# Fitting a helical minibinder to a DUF2771 protein

A leucine on a target loop lay at the heart of this site, with the last helix of a 73-residue minibinder running past it and across the neighboring strands. The target was a DUF2771 domain-containing protein from Geodermatophilaceae.

Target sequence: MALLAGLGLLAGCGSSAADDSGASSSGTTAPTVTVQAGGDEIPVDPTQYCLDGDGQRYASTPPIVEVTPDTTISLTVSDAVAEAGWSVQVFDQDLQELIGEVDVPAGEAEFREISTSDVAPPTFYLVVVEDSDPEACSGLSGAWPVGFIRTEAGSLPTASPSGSPAG

Starting binder: SMSFEELFERFYSGDFDEEEFKEIYREAKRMYEKLKRGEYDDEYSKEEREELMGMLVIIMLSYNQFRHLLEKQ

Backbone model:
């Protein structure tokens, strides 16, 4: 990984270290979001987060999850994210167009019953976004992206994690 | 044209204004499309290309969040 290793960001300059515990997220480390899809439970790391007024950007690439048309997606956020308020955004695979967005009331830690058949394109990104506070981190807020590939019953995906072309 | 290393250094420095953020986004999108077309297949392994595409997704999503925030002002 010569190119990516040369950036120094993957070396985890203190931002990605010591995130093993994953439970308590208040004020020390950025929380994860749990994605449940078709019986699978996937912990998702943030790509950015406002940690005690210090805006953080992470190099954790979004996971890609294979699903079927009948799969239901559920999302669980930490108490800190729930208290701040959050939304669920849906983007097309090229990240050019916001297909949909649902605001979740502050205090709610779960959002259930996203049917993958309700999303028109078979490949899309779902992003959990913490409501921003313009007085903290210049409005930068937590974001937890996850990609989905909707295929029939175990067919190979049309796009892999990180969006490699078929071939 | 900008290299992957230059793009990532600019983005992760956090030291850019709105105009530069838009330029970062445009470059990330261009590179993403080139990766999808296989233009880097001879230069990087499949795993490396997947990691590069994932990092470009981070940049593009960050810019989309920034634009979305401005539109909600």
């Amino acid at each position: 990984m010569a190119l990516l290793a040369g950036l120094g960001l993957l070396a985890g300059c203190g931002s990605s270290a010591a995130d093993d515990s994953g439970a308590s997220s208040s004020g020390t480390t950025a929380p994860t979001v749990t994605v449940q899809a078709g019986g699978d439970e996937i912990p998702v790391d943030p790509t950015q987060y406002c940690l005690d007024g210090d805006g953080q950007r992470y190099a954790s690439t979004p996971p890609i999850v294979e699903v079927t048309p009948d799969t239901t997606i559920s999302l669980t956020v930490s108490d800190a994210v729930a208290e701040a308020g959050w939304s669920v955004q849906v983007f097309d695979q090229d990240l050019q167009e916001l297909i949909g967005e649902v605001d979740v009331p502050a205090g709610e830690a779960e959002f259930r019953e996203i049917s993958t058949s309700d999303v028109a394109p078979p490949t899309f990104y779902l992003v959990v976004v913490e409501d921003s506070d313009p007085e903290a981190c210049s409005g930068l807020s937590g974001a937890w992206p996850v990609g989905f590939i909707r295929t029939e019953a175990g067919s190979l995906p049309t796009a892999s994690p990180s969006g490699s072309p078929a071939g | 044209s900008m290299s992957f290393e230059e793009l990532f250094e600019r983005f992760y420095s956090g030291d850019f204004d709105e105009e530069e953020f838009k330029e970062i986004y445009r470059e990330a999108k261009r590179m993403y499309e080139k990766l999808k077309r296989g233009e880097y297949d001879d230069e990087y392994s499949k795993e490396e290309r997947e990691e590069l595409m994932g990092m470009l997704v981070i940049i593009m999503l960050s810019y989309n969040q920034f634009r979305h925030l401005l539109e909600k002002q």

Every structure, and every verdict on whether binding rose, fell or held, came from computation rather than measurement.

That leucine, target L95, met V57, M60, L61 and N64 of binder helix 4. Nearby, target R57 met binder F11, Y12 and S62. Each mutant was made from the template, meaning the best binder so far, beginning with the starting design.

## F8V and I58Y

The first mutant, F8V with I58Y, was predicted to bind far worse. In helix 1, F8 had touched target L7, while I58 in helix 4 had rested against target T47, A59 and T61. No reliable pose emerged. The tyrosine may have been too bulky, but its effect could not be separated from shrinking F8.

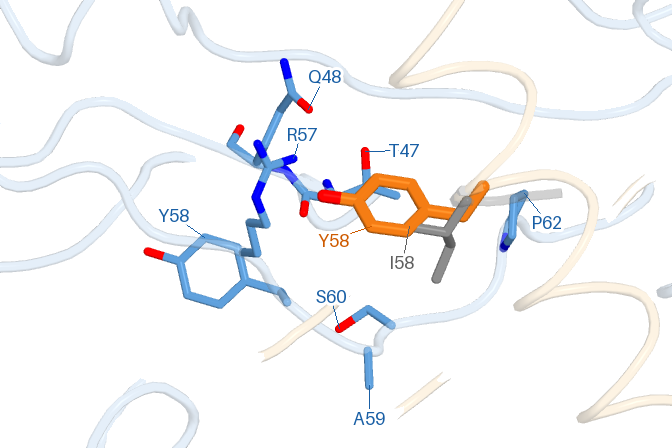
I58Y laid onto the earlier design's pose near target T47, A59 and P62, with the old side chain gray, the new one orange and target residues blue. Only one of the repeated predictions is pictured each time, with dashes for its possible hydrogen bonds; a bond that most other predictions lack is treated as absent in the text.

## F11V, K29Q and G38A

Together, F11V, K29Q and G38A were expected to reduce affinity sharply. F11 had leaned on target R57, and K29 in helix 2 on target Q96; the loop residue G38 had no lasting partner. An aromatic face suits arginine, so losing it may have mattered, although the mutant could not be placed with confidence.

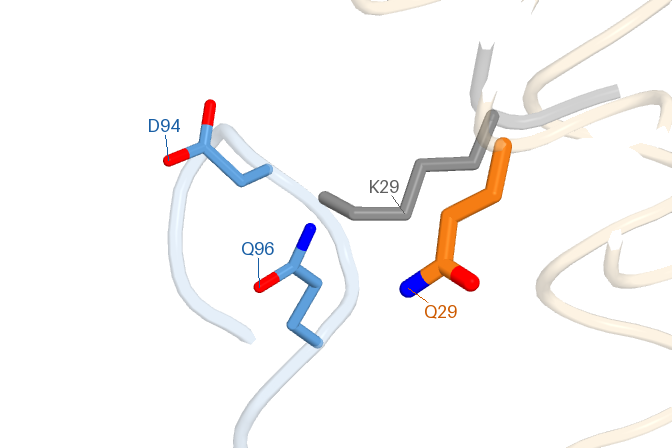
K29Q beside target D94 and Q96.

## G54I and L69R

With G54I and L69R in helix 4, predicted binding was much weaker. I54 pressed against target T61, which glycine had only grazed, and R69 added a hydrogen bond to the backbone of target G139. Binder K72 gained a salt bridge to target D103. However, binder I58 lost target A59 and T61, suggesting that bulk at position 54 displaced a neighbor.

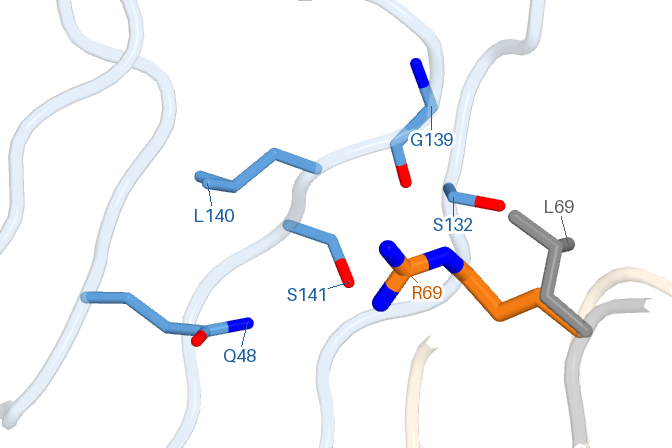
L69R near target S132, G139 and S141.

## Y12M, K29L and G54H

The combination of Y12M, K29L and G54H was computed to be highly unfavorable. Y12 in helix 1 had covered target R57, Y58 and A59 and hydrogen-bonded to the backbone of target Y58. Methionine, lacking the ring and hydroxyl, gave up that bond and target A59. L29 still met target Q96. H54 settled against target T61 and P62, while binder I58 lost target T61.

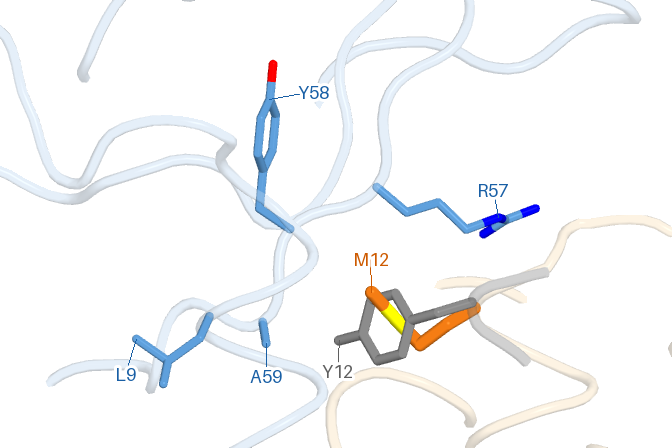
Y12M with target R57, Y58 and A59.

## Y44W, E51A and L52F

A mutant carrying Y44W, E51A and L52F was predicted to bind worse. The loop residue Y44 had contacted target L3. In helix 4, L52 had met target L4, and E51 had brushed target L4 and T61. None of the replacements held a consistent contact, so the larger rings added no interface.

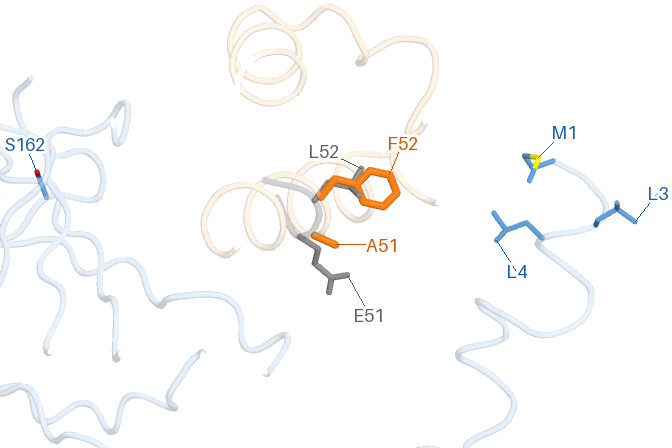
E51A and L52F near target M1, L3 and L4.

## S62Q and N64V

Predicted binding was far weaker after S62Q and N64V. The small S62 had hydrogen-bonded to target Q48 and R57; glutamine bonded to target R57 and the backbone of target T47. V64 retained target F91 but lost asparagine's bond to the backbone of target L95. Binder Y12 and L61 also lost some packing, perhaps because the longer glutamine disturbed the fit.

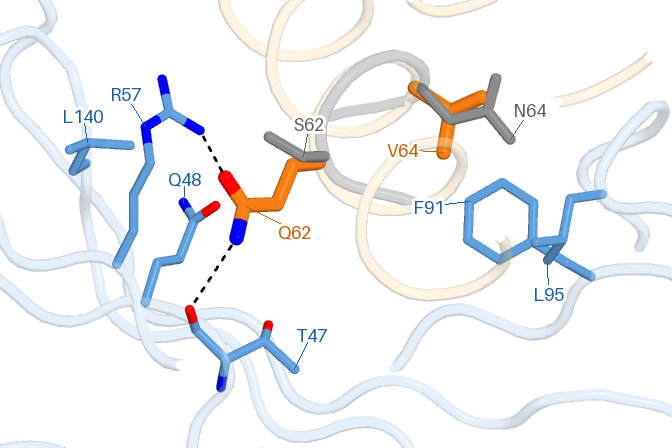
S62Q and N64V among target Q48, R57, F91 and L95.

## E51S, Q65T and K72D

The helix 4 substitutions E51S, Q65T and K72D were expected to reduce affinity greatly. S51 shed only glancing contacts, and T65 still touched target V129. K72, though, had formed a salt bridge with target E101, which a short, negative aspartate could not replace. That loss was a plausible cause, although it was never isolated.

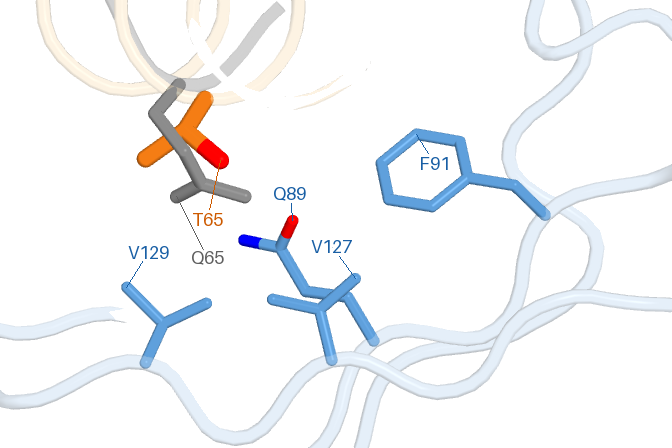
Q65T near target F91, V127 and V129.

## E51L, M53F and I58V

E51L, M53F and I58V left predicted binding essentially unchanged. L51 merely skimmed target T61, and position 53 stayed out of contact. V58 kept target T47 and exchanged target A59 and T61 for P62, suggesting that a smaller branched side chain was tolerated here. The starting design remained the template.

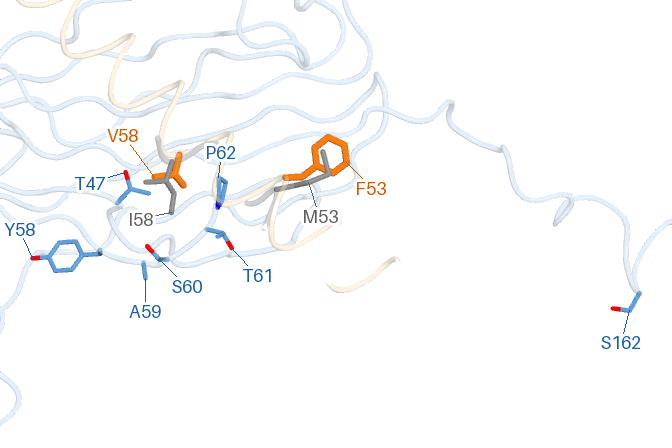
I58V and M53F with target T47, A59, T61 and P62.

## Y12H and V57F

Pairing Y12H with V57F was computed to be very unfavorable. The substitutions replaced the tyrosine bonded to target Y58 and enlarged a valine lying against target L95 and Y125. Lost reach and added crowding were both possible, but there was no trustworthy pose to distinguish them.

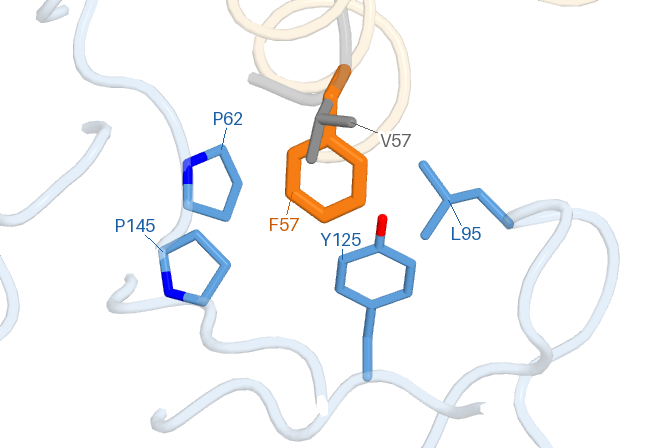
V57F near target L95, Y125 and P145.

## Y32F, N64M and L69K

The mutant with Y32F, N64M and L69K was predicted to bind better. In helix 2, F32 gave up tyrosine's bond to the backbone of target Q93 and rested on target D94. M64 traded a backbone hydrogen bond for packing against target L95 while keeping target F91; a flexible, nonpolar chain plausibly suited that greasy pair.

Where L69 had touched target G139, K69 hydrogen-bonded to target S141, and binder K72 gained a salt bridge to target D103. No substitution could be credited alone, and all three passed into the new template.

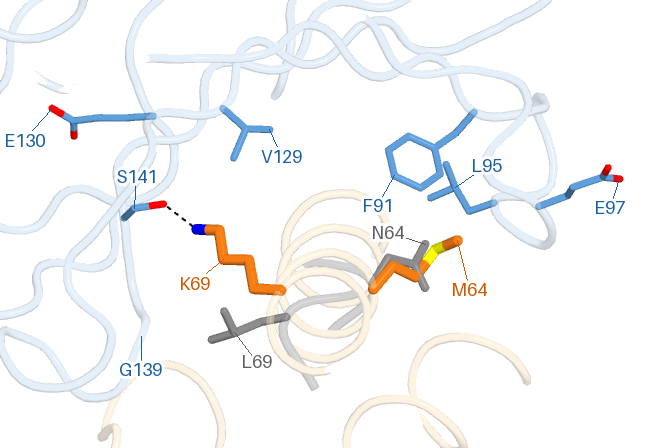
L69K and N64M with target F91, L95, G139 and S141.

## G54Y, L61Y and M64K

On this template, G54Y, L61Y and M64K made predicted binding much weaker. L61 had nestled among target F91, L95, V127 and P145, of which tyrosine kept only L95. K64 exchanged hydrophobic packing for a bond to the backbone of target Q96, and Y54 found no stable partner. The binder shifted and its Y12 lost the backbone bond. The nonpolar center seemed ill suited to these more polar groups.

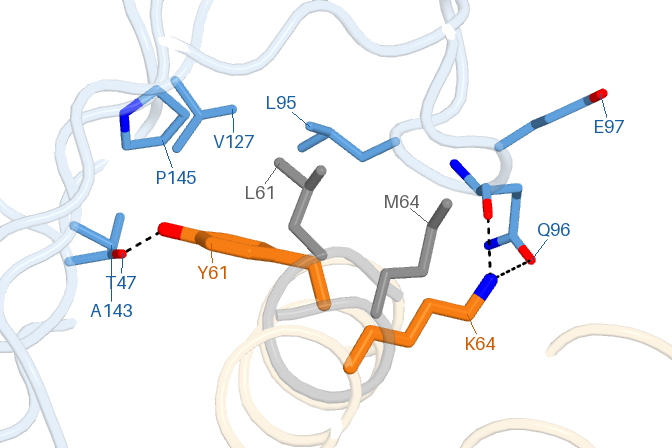
L61Y and M64K near target L95, Q96, V127 and P145.

## Y12E and E50P

Y12E with E50P was expected to reduce affinity substantially. Despite its complementary charge, E12 scarcely reached target R57, and tyrosine's packing and hydrogen bond disappeared. P50 only grazed target T61 and may also have strained helix 4. Charge appeared to be a poor substitute for the ring.

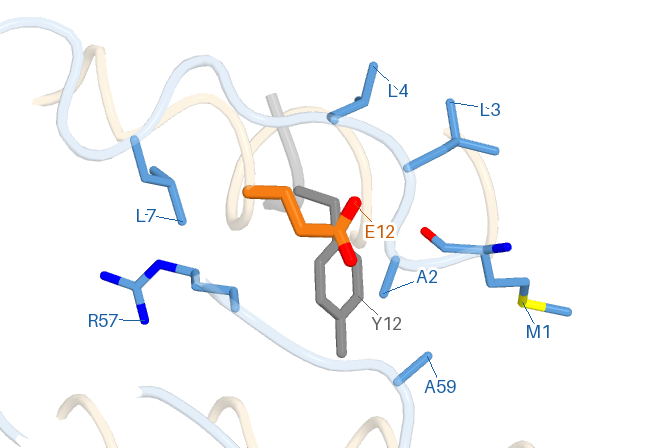
Y12E near target R57 and A59.

## Y12I and S62K

The Y12I and S62K mutant was predicted to bind much worse. I12 made only a faint contact with target R57. K62 kept a hydrogen bond to target Q48 but lost the one to target R57, whose positive charge may have repelled it. Binder F11 lost that arginine too.

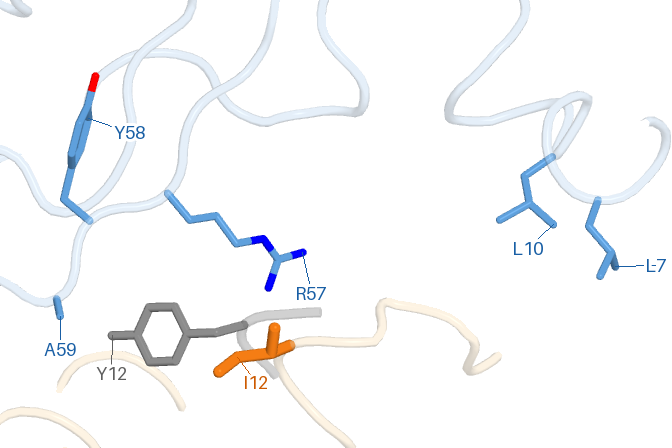
Y12I beside target R57, Y58 and A59.

## F16W, S62E and M64I

As a set, F16W, S62E and M64I were computed to be unfavorable. The loop residue W16 engaged target R57 more fully than phenylalanine had, E62 formed a salt bridge with it, and I64 added target Q96 and E97. These gains did not explain the result. They may have been outweighed as binder Y12 lost its backbone bond and binder F32 and I58 lost packing.

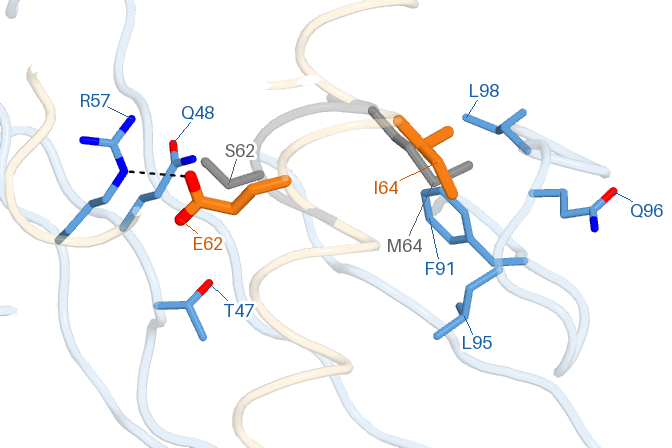
M64I and S62E among target Q48, R57, F91 and L95.

## Q65I and H68R

Q65I and H68R, late in helix 4, were expected to enhance affinity. I65 kept glutamine's contact with target V129, now matching one nonpolar side chain with another. H68 had hydrogen-bonded to target E101; the longer, positive arginine formed a salt bridge there and also lay against target Q89 and L98.

Elsewhere, binder Y25 bonded to the backbone of target L95, and binder L61 reached target Y125. Either substitution or both could have helped, and the pair was carried forward in the template.

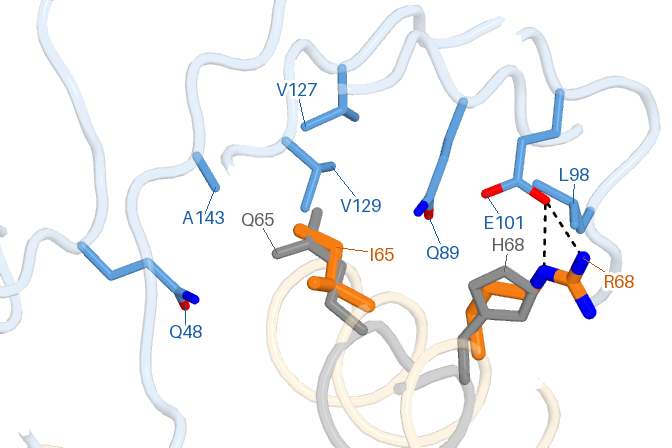
Q65I and H68R with target Q89, L98, E101 and V129.

## V57Y and M60V

Predicted binding was weaker with V57Y and M60V. Y57 kept target L95 and Y125 and added a bond to the backbone of target Q93, while V60 still touched target L95. However, binder Y25 and K29 lost their hold on the same target loop, possibly because the larger ring nudged it away from helix 2.

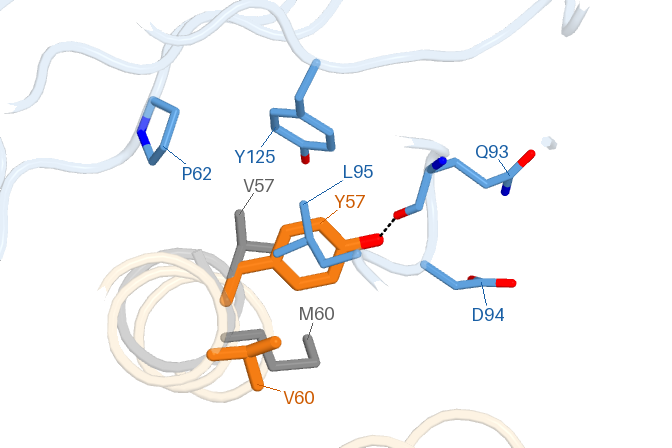
V57Y and M60V near target Q93, L95 and Y125.

## Y12V, Y25L and G54T

Introducing Y12V, Y25L and G54T was computed to be strongly unfavorable. V12 hardly touched target R57, and L25 lost the bond to target L95, so both tyrosines' links to the target backbone were gone. Binder K29 also let go of target D94 and Q96. T54 met target T61, apparently without compensating.

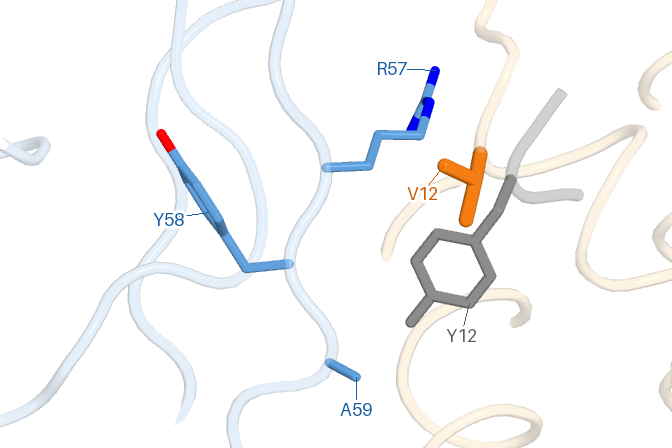
Y12V with target R57, Y58 and A59.

## F21M and F32P

In helix 2, F21M and F32P were expected to reduce affinity. Position 21 still just brushed target R57, while P32 lost phenylalanine's light contacts with target Q93 and D94. Proline lacks the backbone NH that a helix needs, so local distortion might explain why binder K29 also lost target D94 and Q96.

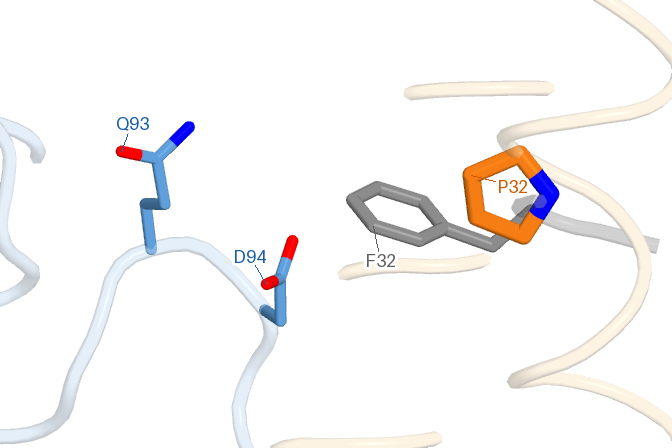
F32P beside target Q93 and D94.

## F11D, M60W and M64V

The mutant combining F11D, M60W and M64V was predicted to bind far worse. F11 had lain against target R57, M60 against target L95, and M64 across target F91, L95, Q96 and E97. No dependable complex was obtained, leaving the cause unresolved.

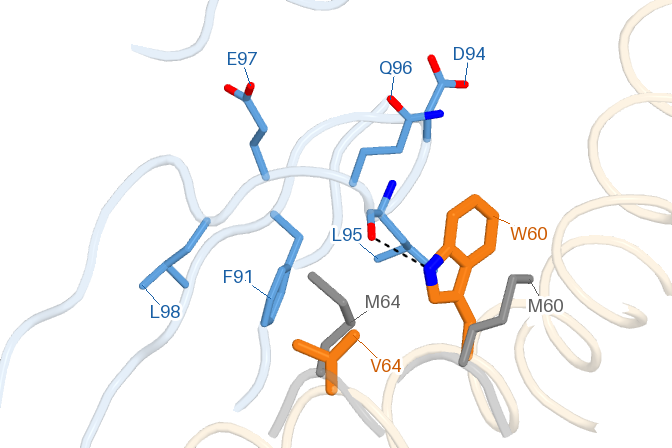
M64V and M60W near target F91, L95, Q96 and E97.

## The resulting design: Y32F, N64M, Q65I, H68R and L69K

The best design overall carried these five substitutions. It was predicted to bind far better than the start, with a confidently modelled interface.

Final binder: SMSFEELFERFYSGDFDEEEFKEIYREAKRMFEKLKRGEYDDEYSKEEREELMGMLVIIMLSYMIFRRKLEKQ

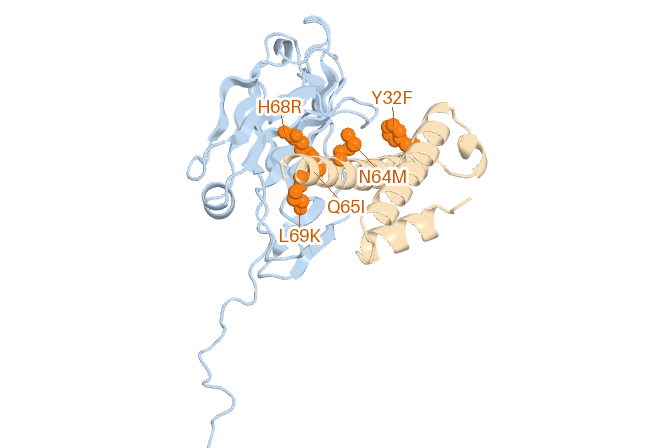
The final complex, with the target pale blue, the binder pale orange and side chains that differ from the start as orange spheres.

## What the target wanted from a binder

The predictions favored a nonpolar face on binder helix 4, spread over target F91, L95, Y125, V127, V129 and P145: valine at 57, leucine at 61, methionines at 60 and 64, and isoleucine at 65. Beside it, they favored glycine at binder position 54 and isoleucine or valine at 58. The preferred helix end was positive, with binder R68 and K72 facing the acidic patch of target E101 and D103, and binder K69 reaching the backbone of target G139.

Around target R57, the predictions favored keeping binder F11, Y12 and the small, polar S62. Binder Y25, K29 and K36 held the target loop from D94 to Q96.

The changes to avoid were replacing binder Y12, adding bulk at binder positions 54, 57, 58, 61 or 62, reversing the charge at 72, and putting proline into a helix. Each appeared only in mutants with weaker predicted binding, though always alongside other substitutions, so these preferences remained inferences.